Side-chain changes in a minibinder against XerD

A tryptophan near the end of a helix marks one edge of a largely hydrophobic site on XerD, a site-specific recombinase from Bacillaceae. The binder has 82 residues and meets it with two helices. All structures and outcomes here come from computation, and none has been measured.

Target: MQDLLHAFKEWLIEEGKSPKTMESYVGDVAKFQAYMVEKVVDSRQPLSRFSFVRYKQHLIDNGYAVATINKKINSLKVYNDFLQKKWYYVKKINT

Starting binder: SSSEELEEEIEEYNMAVNISAAIALQLLMKARRIAEELLEKGLDPEEALARIRRNIETAIRYLEIARDNYEELMELLRRRAQ

This is the structural model for those sequences.
């Protein structure tokens, strides 16, 4: 069960995203989170901004085109926007 | 440019903070659901408690990750303000 991803889906609907776009963003975030749980927890290495570099390399190694990789990273940026706007985590840091 | 590089670094650390915290929250919600199922459905207590503990331990780890990334983010924000 992924209650936050359900809330993200609902937020995307509120923002007027098409069903196709919504499922794409949610799917990309879910896959990234699964990757992080498997690799970070098992390896005990902390998630950091360099984890996105490792995820990008993982996608390259699995044969994804650059445009597809960039699209998947953009999905994470959209998810971060949701997290900030719905007051779940750290709000606007810079004033 | 170096200004663009700093802004990208800030965004990446901000993402690391928020997404780590989101994973922790999801794990805690899962632990809470298992506890509710134990009370309502009579799950095997030893197995259910082990699953709960594992989810909580992992959530704590992700909160520590969020804290560490937040410290780096604050340093970057101080540099930008100069």
């Amino acid at each position: 069960m992924q209650d936050l991803l359900h809330a993200f889906k609902e937020w995307l609907i509120e923002e007027g995203k098409s069903p196709k776009t919504m499922e794409s963003y949610v799917g990309d975030v879910a896959k990234f989170q699964a990757y992080m749980v498997e690799k970070v927890v098992d390896s005990r290495q902390p998630l950091s901004r360099f984890s996105f570099v490792r995820y990008k390399q993982h996608l390259i190694d699995n044969g994804y085109a650059v445009a597809t990789i960039n699209k998947k990273i953009n999905s994470l940026k959209v998810y971060n926007d949701f997290l900030q706007k719905k007051w779940y985590y750290v709000k606007k840091i810079n004033t | 440019s170096s200004s663009e590089e700093l802004e990208e670094e800030i965004e990446e650390y901000n993402m690391a903070v928020n997404i780590s915290a989101a994973i922790a929250l999801q794990l805690l919600m899962k632990a809470r659901r298992i506890a509710e199922e134990l009370l309502e459905k009579g799950l095997d207590p030893e197995e259910a408690l082990a699953r709960i503990r594992r989810n909580i331990e992992t959530a704590i780890r992700y909160l520590e990750i969020a804290r560490d990334n937040y410290e780096e983010l604050m340093e970057l924000l101080r540099r930008r303000a100069q």

Each trial alters the parent, meaning the best design so far. Changed residues are the binder's, and the partners they touch are the target's.

Trial 1 changes Ala22 to Tyr and Asn69 to His. Ala22 rests against Tyr79 and Leu83, and Asn69 against Ser48. The predicted outcome is a large loss of affinity. The variant finds no reliable pose. A ring may not fit where a methyl group sat, though His69 could contribute.

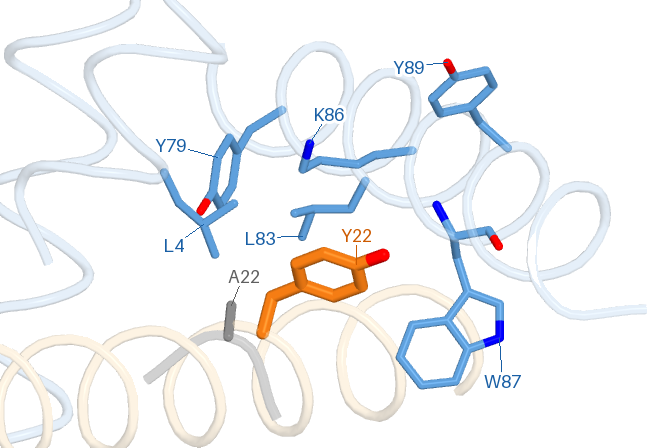
Ala22 to Tyr near Tyr79, Leu83 and Trp87, with the old side chain gray, the new one orange and target residues blue. The close-ups each come from a single predicted structure, whose polar contacts are dashed; the description keeps to bonds found in a majority of the models.

Trial 2 changes Met15 to Thr and Ala22 to Leu. Met15 lies among Phe52, Leu76, Lys77 and Asn80, and Ala22 against Tyr79 and Leu83. Versus the parent, the variant is expected to bind far more weakly. Its placement is uncertain. Threonine may fall short of methionine's partners, leucine may crowd its own, or both.

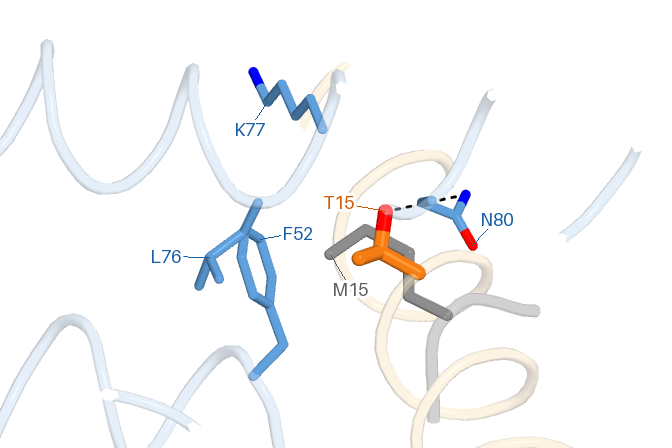
Met15 to Thr, with Phe52, Leu76, Lys77 and Asn80.

Trial 3 changes Ile19 to Tyr and Ile65 to Val. Ile19 nestles against Phe32, Phe52 and Tyr79, while Ile65 grazes Val40. Modelled with the target, this variant seems a much weaker binder. No dependable pose emerges. Forcing tyrosine into an aromatic cluster is the likelier cause, although the changes are not separated.

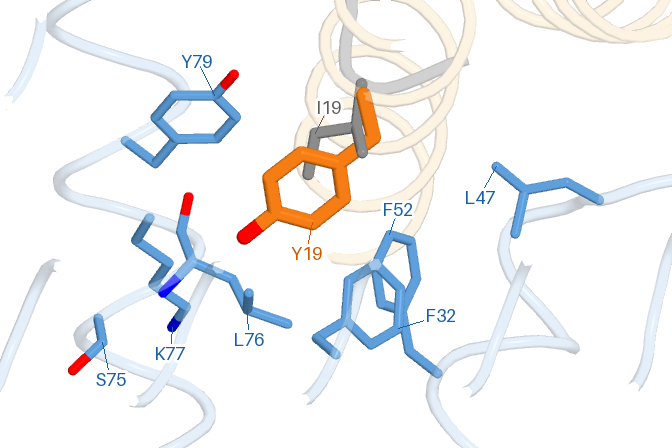
Ile19 to Tyr, overlaid on the parent's pose, near Phe32, Phe52 and Tyr79.

Trial 4 changes Val17, which touches Val90, to Leu. The prediction is a gain of affinity, and the variant becomes the parent. Leu17 has no lasting target contact. Binder Tyr62 picks up Leu47, while three contacts elsewhere lapse. The contacts do not explain the gain, though leucine's greater preference for helices may help.

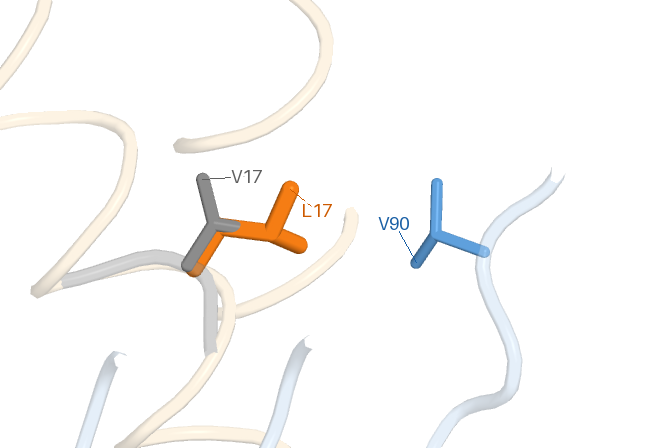
Val17 to Leu, with Val90.

Trial 5 changes Tyr62 to Leu and Ile65 to Gly. Tyr62 hydrogen-bonds to the Met36 backbone and touches Leu47, while Ile65 leans on Pro46 and Leu47. Against the parent, this is probably the stronger binder in the model, and both changes carry forward. Leu62 meets Val40, as do binder Thr58 and Arg61, and Gly65 only skims its old partners. Less bulk may let the second helix settle against Val40, but neither change can be credited alone.

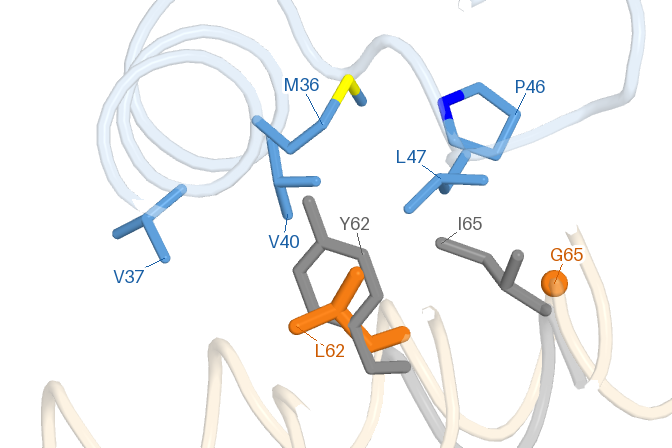
Tyr62 to Leu and Ile65 to Gly, with Met36, Val40, Pro46 and Leu47.

Trial 6 changes Asn14 to His and Gly65 to Phe. Asn14 hydrogen-bonds to Asn80 and Gln84, and Gly65 brushes Pro46 and Leu47. The modelled variant appears to bind more weakly. His14 keeps only the Gln84 bond, and Phe65 reaches Met36 and Leu47. Binder Glu12 trades its Arg49 salt bridge for one with Lys56, suggesting that added bulk shifts the binder.

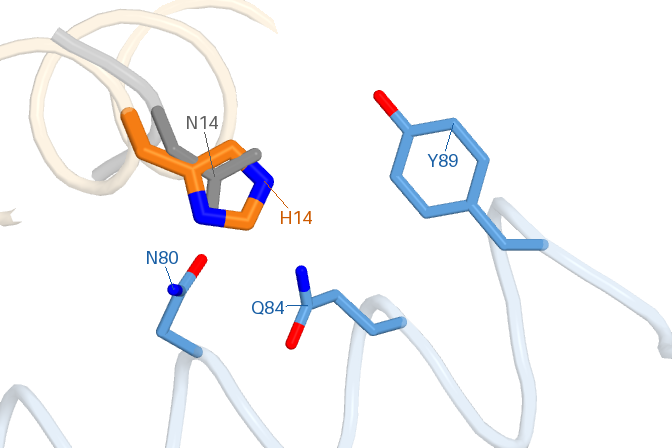
Asn14 to His, with Asn80, Gln84 and Tyr89.

Trial 7 changes Ala22 to Val. The alanine touches Tyr79 and Leu83 and has a backbone hydrogen bond with Tyr88. A large loss of affinity is predicted. Val22 contacts Leu4, Leu83 and Trp87, but both it and binder Asn18 lose their backbone bonds with Tyr88. Even modest bulk here seems to pry the helix from that loop, consistent with the tyrosine and leucine variants.

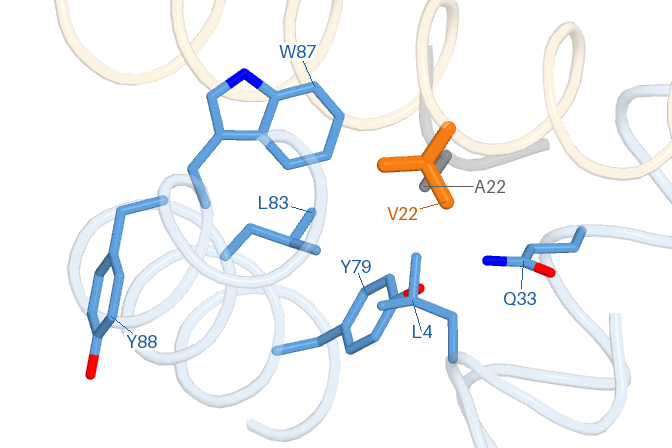
Ala22 to Val, with Leu4, Tyr79, Leu83, Trp87 and Tyr88.

Trial 8 changes Asn14, with its bonds to Asn80 and Gln84, to Glu. The variant is expected to bind about as well as the parent, which stays. Glu14 only grazes those residues and Lys92, and binder Asn18 loses its Gln84 bond. These hydrogen bonds apparently add little, perhaps because water can replace them.

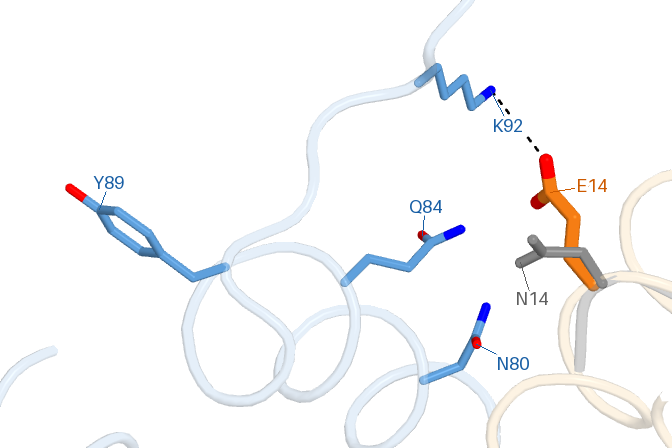
Asn14 to Glu, with Asn80, Gln84 and Lys92.

Trial 9 changes Asn18 to Asp. Asn18 hydrogen-bonds to Asn80 and Gln84, and holds Tyr88 through packing and a backbone bond. In the modelled complex, the variant seems a far weaker binder. Asp18 keeps Gln84 and Tyr88, but neither it nor binder Asn14 now bonds to Asn80. Aspartate matches asparagine in shape, so the likely cost is an enclosed charge that cannot donate a hydrogen bond.

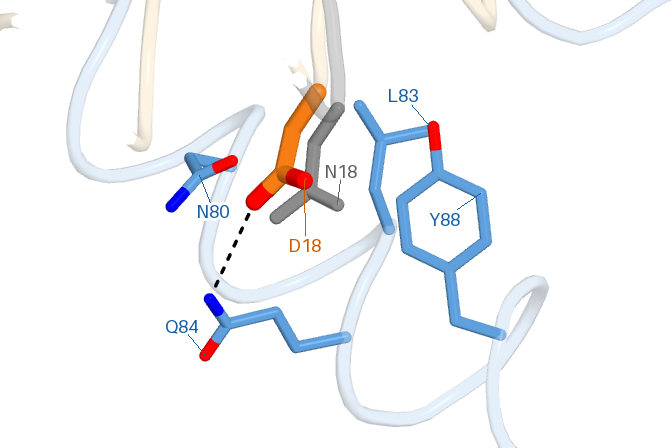
Asn18 to Asp, with Asn80, Leu83, Gln84 and Tyr88.

Trial 10 changes Leu39 to Ile and Leu62 to Met. Leu39 has no regular target partner, and Leu62 touches Val40. Predicted affinity is essentially unchanged, so the parent stays. Ile39 remains off the interface. Met62 spreads over Met36, Val37 and Val40, but binder Thr58 loses Val40 and Glu11 loses Lys77, which may offset the wider reach.

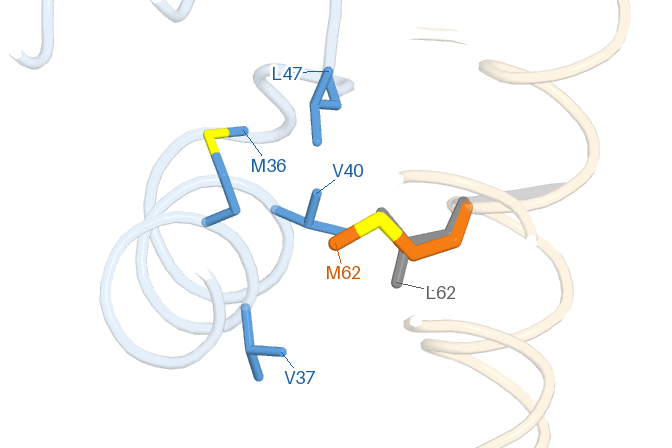
Leu62 to Met, with Met36, Val37, Val40 and Leu47.

Trial 11 changes Asn14 to Glu and Glu71 to Arg. Asn14 bonds to Asn80 and Gln84, while Glu71 makes no consistent target contact. Versus the parent, the variant is probably an equally good binder by prediction, and is not kept. Glu14 again merely brushes its neighbours, and Arg71 finds no partner, which presumably explains why reversing that charge matters so little.

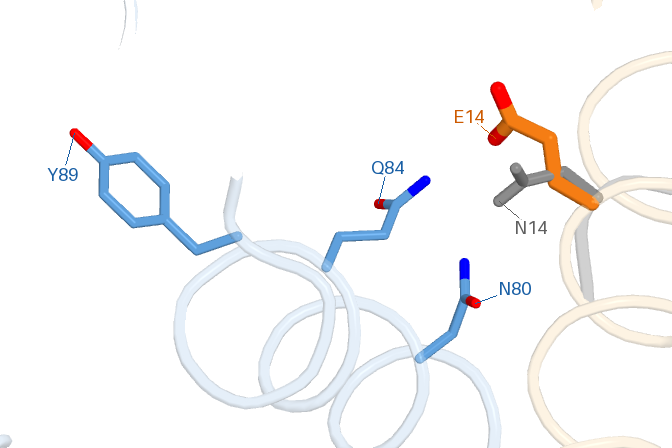
Asn14 to Glu, with Asn80, Gln84 and Tyr89.

Trial 12 changes Glu9 to Trp and Ala16 to Ser. Glu9 forms a salt bridge with Arg49, and Ala16 sits against Ser48. As modelled, the variant seems the weaker binder. Trp9 finds no stable contact, Ser16 only skirts Arg49 and Phe52, and binder Ile19 loses Leu47. The missing charge pair is a plausible cause, as is the hydroxyl beside Phe52.

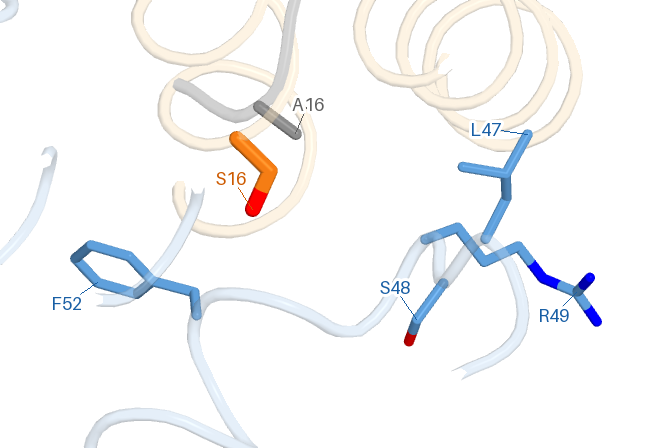
Ala16 to Ser, with Leu47, Ser48, Arg49 and Phe52.

Trial 13 changes Glu12 to Gln and Leu62 to Phe. Glu12 makes a salt bridge with Arg49, and Leu62 touches Val40. The predicted outcome is a gain of affinity, and both changes enter the parent. Gln12 holds Arg49 through a hydrogen bond. Phe62 covers Met36, Val37, Val40 and Leu47, and binder Ser20 also reaches Leu47. The ring plausibly fills this greasy patch better, though Gln12 may share the credit.

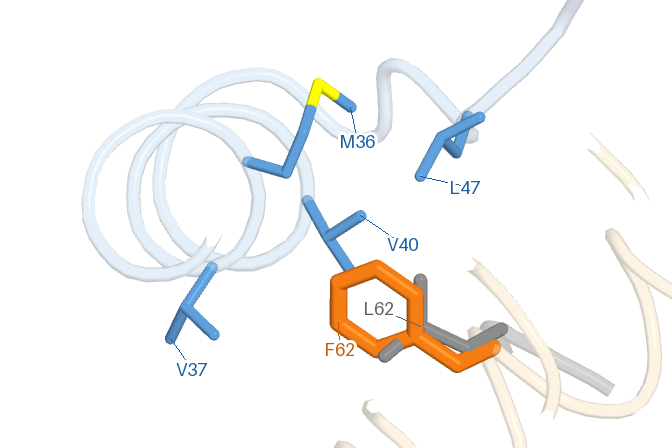
Leu62 to Phe, with Met36, Val37, Val40 and Leu47.

Trial 14 changes Ile23 to Met and Leu25 to Ser. Ile23 lies against Gln33, and Leu25 against Leu4 and Trp87. Beside the parent, the variant is expected to be a far weaker binder. It cannot be placed with confidence. Serine probably strips hydrophobic cover from Leu4 and Trp87, but Met23 may also be responsible.

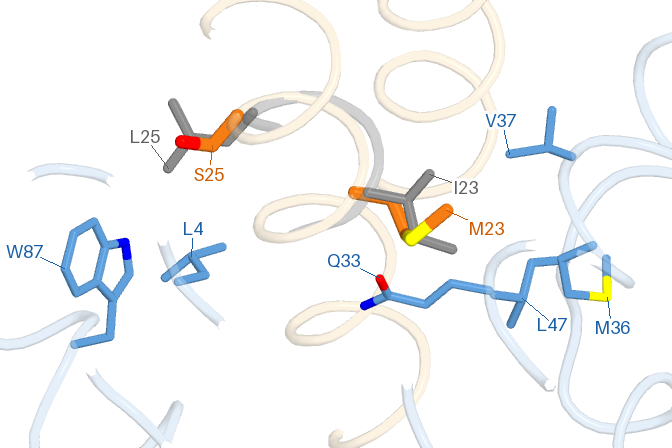
Ile23 to Met and Leu25 to Ser, overlaid on the parent's pose, with Leu4, Gln33 and Trp87.

Trial 15 changes Arg32, which has no persistent target contact, to Gln. The modelled variant seems no different as a binder, and the parent stays. Gln32 is likewise unengaged, and although binder Ala22 picks up Tyr79, this position appears peripheral.

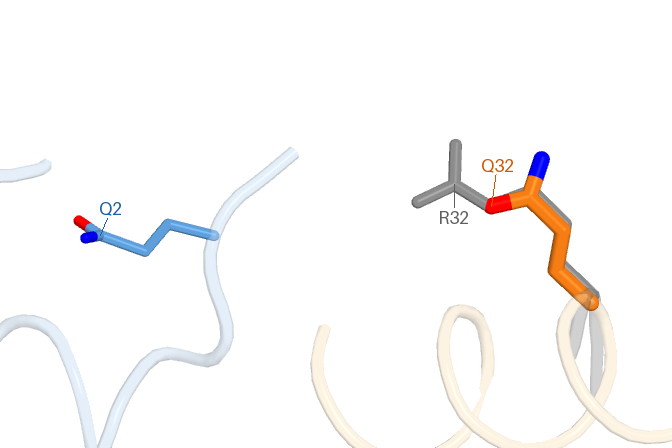
Arg32 to Gln, with Gln2.

Trial 16 changes Phe62, which covers Met36, Val37, Val40 and Leu47, to Tyr. A loss of affinity is predicted. Tyr62 bonds to the Met36 backbone and touches Pro46 and Leu47, but leaves both valines, and binder Arg61 loses Val40. The hydroxyl seems to steer the ring off the patch, at a cost its hydrogen bond does not repay.

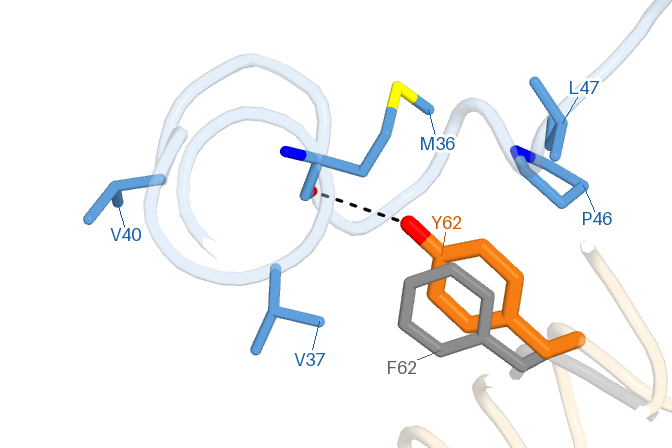
Phe62 to Tyr, with Met36, Val37, Val40, Pro46 and Leu47.

The best design comes from trial 13 and carries Glu12 to Gln, Val17 to Leu, Tyr62 to Phe and Ile65 to Gly. It is predicted to bind far better than the start, with a confidently modelled interface.

Final binder: SSSEELEEEIEQYNMALNISAAIALQLLMKARRIAEELLEKGLDPEEALARIRRNIETAIRFLEGARDNYEELMELLRRRAQ

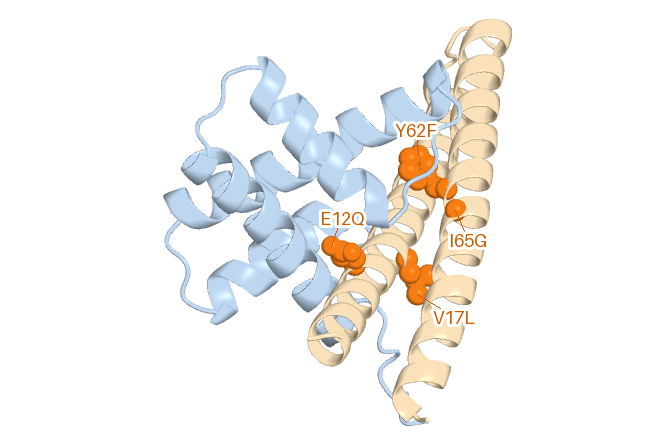
The final complex, with the target pale blue, the binder pale orange and side chains that differ from the start as orange spheres.

The predictions favor a first helix that fits closely along the target's hydrophobic surface. The clearest requirements are a small alanine at binder position 22, against Leu83, and a neutral asparagine at 18, bonding to Asn80. Both also hold Tyr88 through backbone bonds. Binder Met15, Ile19, Ile23 and Leu25 are worth keeping as nonpolar supports, though each was changed only alongside another residue. The same caveat applies to Ala16 and to Glu9, which joins Gln12 in giving the target's Arg49 polar partners.

On the second helix, the predictions favor phenylalanine at 62, over the target's Met36, Val37, Val40 and Leu47, with glycine alongside at 65. Leucine is preferred to valine at 17 for reasons that remain unclear, while positions 14, 32, 39 and 71 tolerate some change. What they disfavor is bulk at 22, a negative charge at 18, a hydroxyl on the ring at 62 and, less certainly, large rings at 19 or 65.